Biochemist: The target is a DUF664 domain-containing protein from Armatimonadota.

Target sequence: MEKINALVAAWDEGHWEFTLVFEGLSDEDLWKRPHPKLLSVGELAGHIAYHEASMAPGGTFDSPLVDKRFNYYDDHADHPVHLPMTVAQTLEEVKKVHEAAKAGIASVQDFDQLVPWRSDWTWGACLQYKVFHTAYHCGQAYSVRHLLGHTTTDN

Starting binder: SNFTEEQKLLVLYAMYQFFKKAEDAAVVDDDPAKKEIKEMFGKDLKLYKEIFGDTEEFEEIEEIFKELRS

Predicted complex (target, then binder):
């Protein structure tokens, strides 16, 4: 449990860092790709949320961000997504999905058990991956901000 | 692509900072999770090299992740 508690804290820290990506961003820039082959901040938000939702109670969550178009296992250059959502609406949905995923994690009794949606990951492995996944895509989101001209002093 | 050198450095800085944060926070020791990380990173590194060109900074990032391949 000490390892699990540390992973949850790190995952939550990555989420918090990602919520800061939205500061000062315009609604137009939210869904703007800085290059045809790079995701927008909005698309990265959907990607993070879509993959977190599998950990929510019931294995999904009702949100515009929980959409298979944000899976992005395949070539994403051919599948741009622009939801009719503002920065505030998108950030709210990011937080809602993360809260749902946290509730699901809080209900896990044995992190050595397999997750219900694949045959080769325990809950512990899934959580390790989510810590990395959130932070990794947060780095991509700050990169997108820089490429669109929204630089910050600390990221 | 027509990104400035400053933009390229800011991309590398952001990616490096968050890669390092992720690596330090989540010591990934599970083979399926390691495989997923390697696949994701490999695809993105190739893409970034195509967009931004090969740079010493991308070579350094690739070296950091070599341990995931061994």
């Amino acid at each position: 449990m000490e390892k699990i508690n540390a992973l949850v804290a790190a995952w939550d820290e990555g989420h918090w860092e990602f919520t800061l990506v939205f500061e000062g961003l315009s609604d137009e820039d939210l869904w703007k790709r800085p290059h045809p082959k790079l995701l927008s901040v909005g698309e990265l938000a959907g990607h993070i949320a879509y993959h977190e939702a599998s950990m929510a109670p019931g294995g999904t969550f009702d949100s515009p961000l929980v959409d298979k178009r944000f899976n992005y296992y395949d070539d994403h250059a051919d599948h741009p997504v622009h939801l009719p959502m503002t920065v505030a609406q998108t950030l709210e949905e990011v937080k809602k999905v993360h809260e749902a995923a946290k509730a699901g994690i809080a209900s896990v009794q044995d992190f050595d058990q397999l997750v219900p949606w694949r045959s080769d990951w325990t809950w512990g492995a899934c959580l390790q991956y989510k810590v990395f996944h959130t932070a990794y895509h947060c780095g991509q989101a700050y990169s997108v901000r820089h490429l669109l001209g929204h630089t910050t002093t600390d990221n | 692509s027509n990104f400035t050198e400053e933009q390229k450095l800011l991309v590398l800085y952001a990616m490096y900072q968050f890669f390092k944060k992720a690596e330090d926070a989540a010591v990934v020791d599970d083979d399926p999770a390691k495989k997923e990380i390697k696949e994701m990173f490999g695809k993105d590194l190739k893409l970034y090299k195509e967009i931004f060109g090969d740079t010493e900074e991308f070579e350094e990032i690739e070296e950091i992740f070599k341990e995931l391949r061994s």

Structural biologist: All structures and binding effects here are computed predictions, not measurements.

Biochemist: Good or bad for binding: alanine in place of the binder's Val11?

Structural biologist: Very good, as predicted. In the binder's first helix, alanine keeps valine's contacts with the target's Ser143 and Leu147 and adds a backbone hydrogen bond to Ser143. The smaller side chain probably lets the helix sit closer. This candidate becomes the parent sequence.

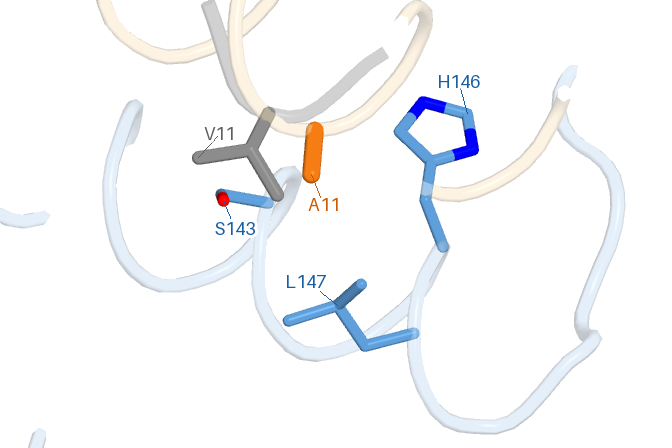
Alanine replacing Val11 near the target's Ser143, His146 and Leu147, with old side chains gray, new ones orange and target residues blue. In every panel, a dashed line is a polar contact in that particular model; the text counts only contacts that most of the models share.

Biochemist: Would tyrosine in place of Glu50 tighten or loosen the grip?

Structural biologist: Loosen it greatly, the predictions say. This second-helix glutamate forms a salt bridge with the target's Lys37, which neutral tyrosine cannot do. No reliable binding arrangement emerges, so the parent sequence stays.

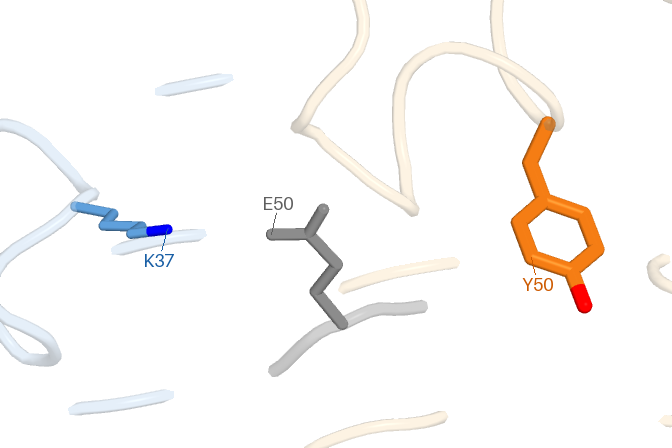
Tyrosine replacing Glu50, overlaid on the parent's pose near the target's Lys37.

Biochemist: Does lysine in place of Gln17 improve on the parent sequence?

Structural biologist: Yes, predicted binding improves. Glutamine, in the first helix, only grazes the target's Asp154 and Asn155. Lysine hydrogen-bonds to Asn155 and the backbone of Asp154, plausibly thanks to its longer reach. It is carried forward.

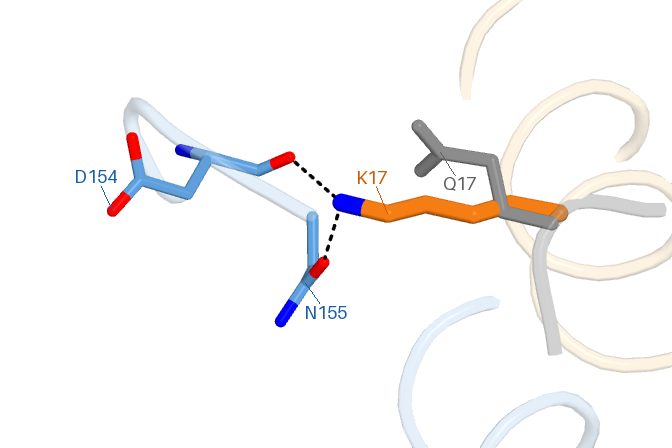
Lysine replacing Gln17 beside the target's Asp154 and Asn155.

Biochemist: True or false: phenylalanine in place of Ala14 outperforms the parent sequence.

Structural biologist: False, it is expected to underperform. Alanine rests against the target's Tyr142 and Ser143, while the ring touches Tyr142, His146, Thr152 and Asp154. The binder's Lys17 trades its hydrogen bonds for a salt bridge to Asp154, and its Phe18 leaves Asn155. The bulk seems to disturb its neighbours, so alanine stays.

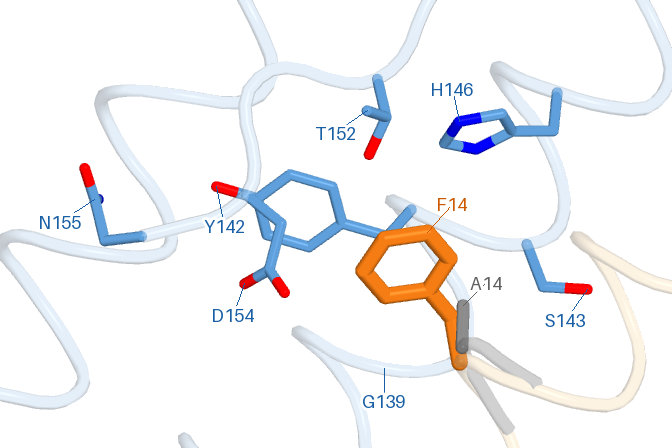
Phenylalanine replacing Ala14 near the target's Tyr142, Ser143, His146, Thr152 and Asp154.

Biochemist: Is glutamate in place of Asp31 an affinity-maturing replacement?

Structural biologist: No, it erodes predicted affinity. Aspartate, in the second helix, hydrogen-bonds to the target's Gln128, whereas glutamate finds no lasting partner. The charge is the same, so the extra length may be the problem. We keep aspartate.

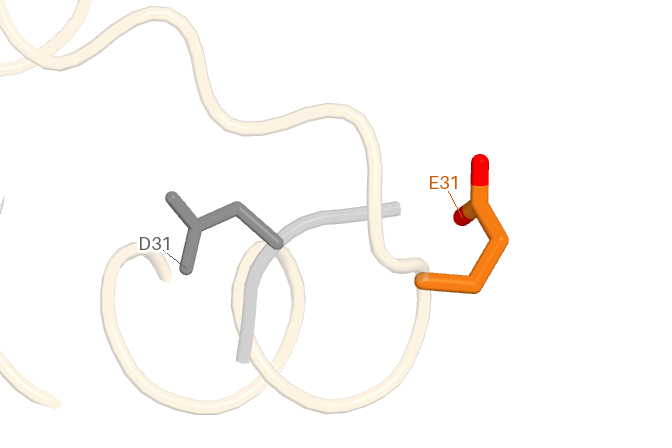
Glutamate replacing Asp31, with the old binder overlaid on the new pose and no target residue close enough to show.

Biochemist: Is valine in place of Ala11 good or bad for binding?

Structural biologist: Very bad, in the model. Valine still touches the target's Ser143 and Leu147, but the backbone hydrogen bond disappears, and the binder's Ala14 and Met15 both lose Ser143. This supports the idea that a branched side chain props the helix away. Alanine remains.

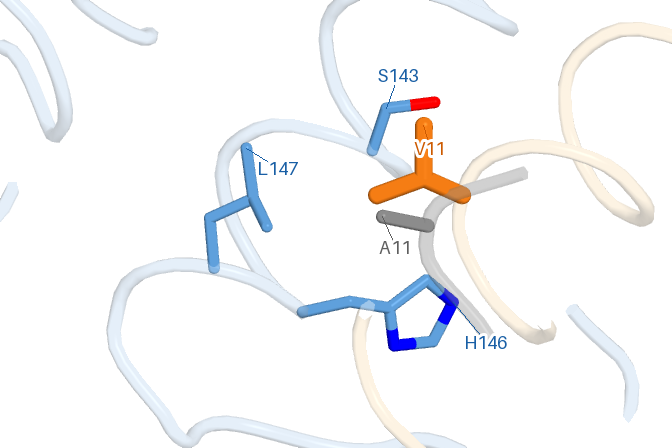
Valine replacing Ala11 near the target's Ser143, His146 and Leu147.

Biochemist: Does tyrosine in place of Gln7 tighten or loosen the hold?

Structural biologist: It is predicted to loosen it sharply. From the first helix, glutamine hydrogen-bonds to the backbone of the target's Leu147. A rigid ring may be unable to reproduce that geometry, though the candidate yields no dependable complex to inspect. It is dropped.

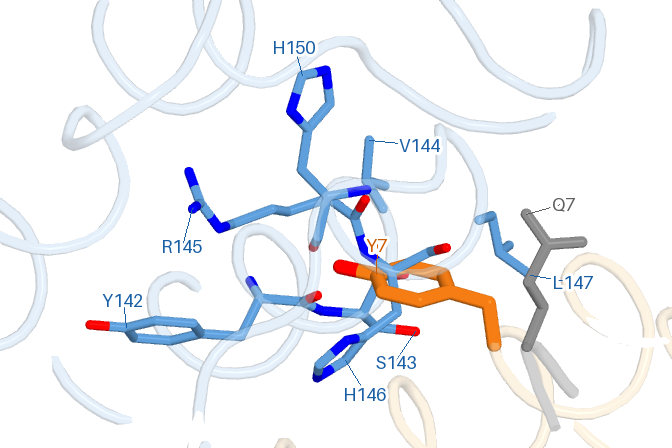
Tyrosine replacing Gln7, overlaid on the parent's pose near the target's His146, Leu147 and His150.

Biochemist: Compared with the parent sequence, is binding better with isoleucine in place of Tyr48?

Structural biologist: No, computed binding is on a par. This second-helix tyrosine touches the target's Leu38 and hydrogen-bonds to Ser143. Isoleucine keeps only the nonpolar Leu38 contact, suggesting the hydrogen bond contributes little. The parent sequence is unchanged.

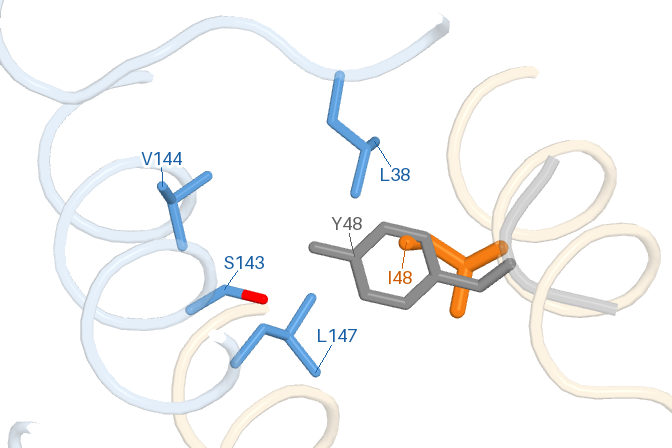
Isoleucine replacing Tyr48 near the target's Leu38, Ser143, Val144 and Leu147.

Biochemist: True or false: leucine in place of Phe19 beats the parent sequence.

Structural biologist: False, it is predicted to do worse. Either side chain merely brushes the target's Tyr136 from the first helix. The binder's Met15 loses its contact with the target's Gln140, but the contacts offer no clear explanation. Phenylalanine stays.

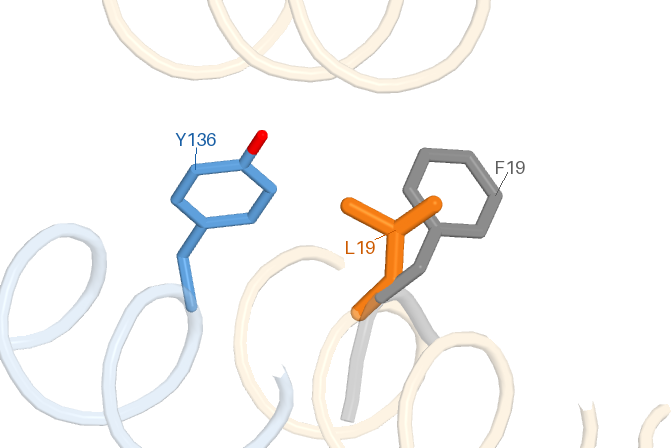
Leucine replacing Phe19 near the target's Tyr136.

Biochemist: Would methionine in place of Phe3 mature affinity?

Structural biologist: No, modelled affinity falls steeply. Both residues, in the binder's opening loop, lie against the target's Pro34 and Leu147. With methionine, however, the binder's Gln7 loses its hydrogen bond and Ala14 loses the target's Ser143. The stiffer ring may steady this end of the binder, and it is retained.

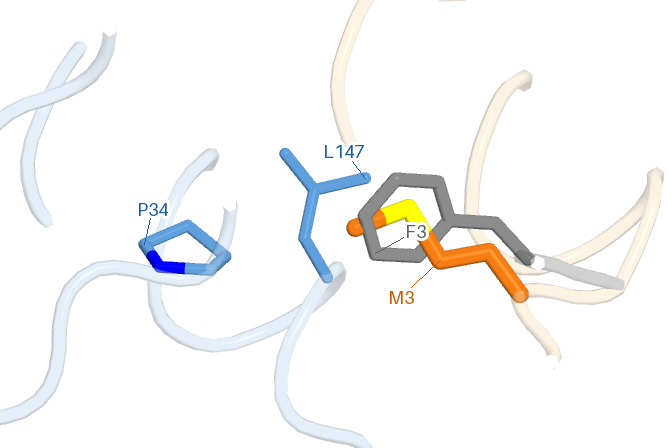
Methionine replacing Phe3 beside the target's Pro34 and Leu147.

Biochemist: With Lys17 now present, is tyrosine in place of Glu50 good or bad?

Structural biologist: Very bad again, by prediction. It removes the salt bridge to the target's Lys37 and leaves no convincing docked structure. Lost charge, added bulk or both could be responsible. Glutamate stays.

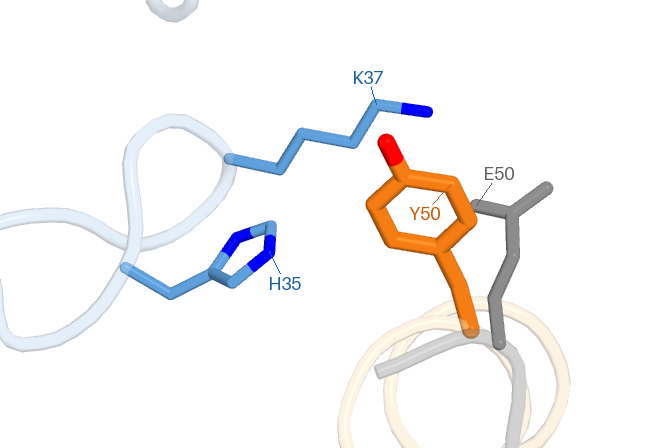
Tyrosine replacing Glu50, overlaid on the parent's pose near the target's His35 and Lys37.

Biochemist: Would tyrosine in place of Met15 tighten or loosen the grip?

Structural biologist: Tighten it, according to the model. Methionine, in the first helix, contacts the target's Gln140 and Ser143, while tyrosine contacts Gln140 and Tyr136. The binder's Phe19 and Asp44 also settle against Tyr136. Better packing around that ring apparently outweighs the hydrogen bonds lost by the binder's Asp31 and Glu36. This becomes the parent sequence.

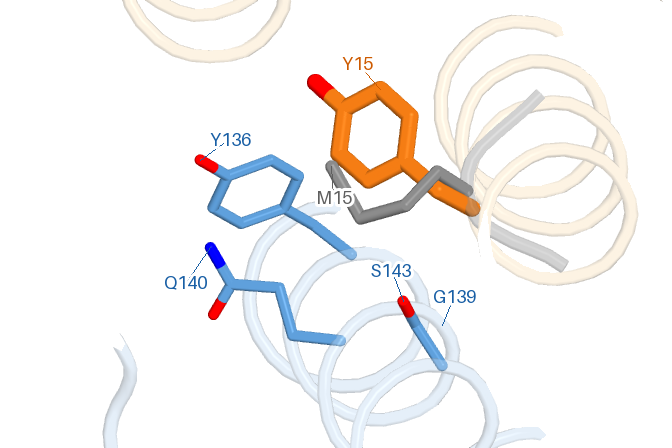
Tyrosine replacing Met15 near the target's Tyr136, Gly139, Gln140 and Ser143.

Biochemist: Does phenylalanine in place of Ile37 bind better than the parent sequence?

Structural biologist: No, predicted binding declines. Isoleucine, in the second helix, leans on the target's Phe132. Phenylalanine also reaches Tyr129, His133 and Tyr136, but the binder's Tyr15 and Phe19 lose Tyr136. The new ring probably competes for space that is already well used, so isoleucine remains.

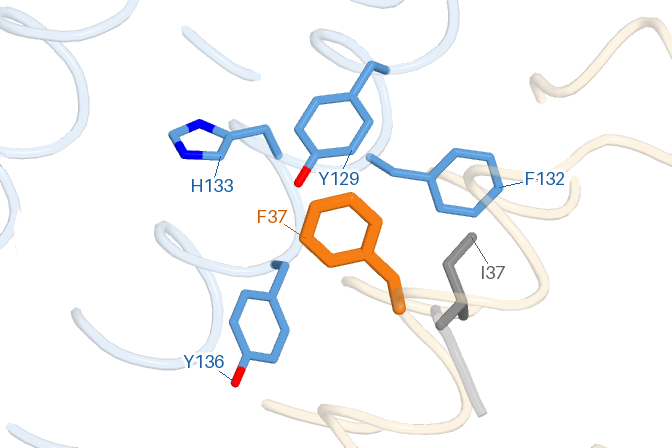
Phenylalanine replacing Ile37 among the target's Tyr129, Phe132, His133 and Tyr136.

Biochemist: True or false: threonine in place of Phe18 outperforms the parent sequence.

Structural biologist: False, it is expected to fall far short. This first-helix ring spans the target's Glu17, Cys138, Gly139, Tyr142 and Asn155. Small, polar threonine presumably cannot fill the room beside that glycine, and the candidate has no trustworthy bound pose. We keep phenylalanine.

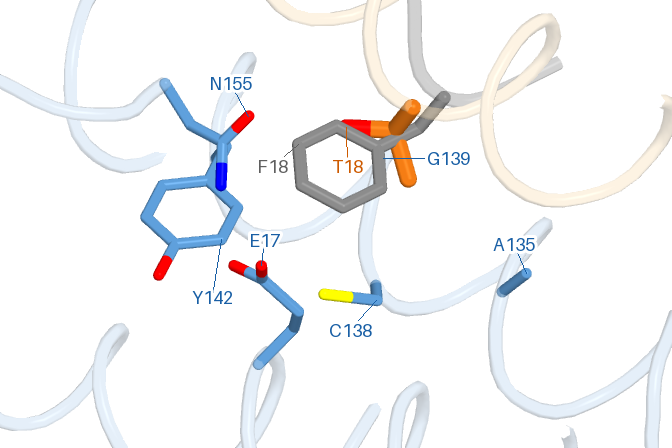
Threonine replacing Phe18, overlaid on the parent's pose near the target's Glu17, Cys138, Gly139, Tyr142 and Asn155.

Biochemist: Does phenylalanine in place of Tyr48 count as affinity-maturing?

Structural biologist: No, computed affinity stays about flat. Without the hydroxyl, the hydrogen bond to the target's Ser143 becomes a glancing contact, while the binder's Tyr15 gains a backbone hydrogen bond to that serine. As with isoleucine, the hydroxyl looks dispensable. The parent sequence stands.

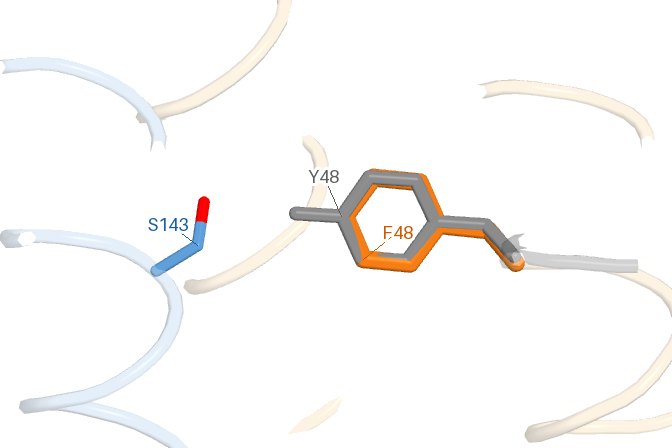
Phenylalanine replacing Tyr48 near the target's Ser143.

Biochemist: Good or bad for binding: arginine in place of Lys8?

Structural biologist: Bad, the prediction says. This first-helix lysine has no persistent target contact, and arginine only skims the target's Leu147. The contacts do not explain the decline, and lysine stays.

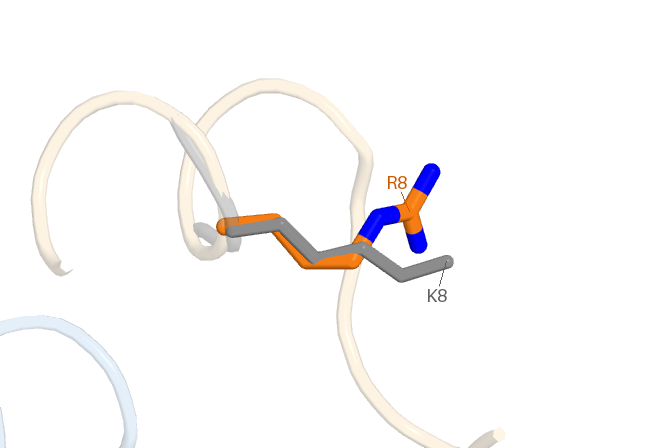
Arginine replacing Lys8, with no target residue close enough to show.

Biochemist: Which design is best overall?

Structural biologist: The one carrying Ala11, Tyr15 and Lys17. It is predicted to bind far better than the starting binder, with a confidently modelled interface.

Its sequence is: SNFTEEQKLLALYAYYKFFKKAEDAAVVDDDPAKKEIKEMFGKDLKLYKEIFGDTEEFEEIEEIFKELRS

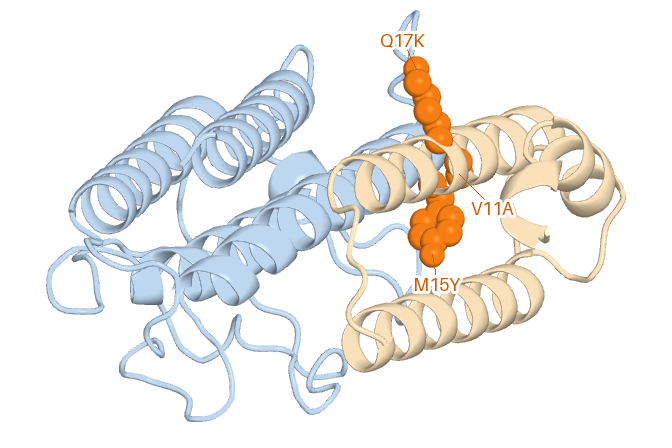
The final complex, with the target pale blue, the binder pale orange and the side chains that differ from the start as orange spheres.

Biochemist: What does this target want from a binder?

Structural biologist: The predictions favor a first helix lying close against the target's helix from Phe132 to Leu147. That means small residues at binder positions 11 and 14, and aromatic rings at 15, against the target's Tyr136, and at 18, over Gly139 and Tyr142. Phenylalanine is also preferred at binder positions 3 and 19.

Around that packing, they favor binder Gln7 bonding to the backbone of the target's Leu147, binder Lys17 reaching Asp154 and Asn155, and binder Glu50 pairing with Lys37. Binder position 48 tolerates tyrosine, phenylalanine or isoleucine.

They disfavor extra bulk at binder positions 11, 14 and 37, tyrosine at 7 or 50, and a small polar residue at 18. Even the conservative replacements at 8 and 31 cost predicted binding. A side chain that touches more of the target can still be a poorer choice when its neighbours lose their hold.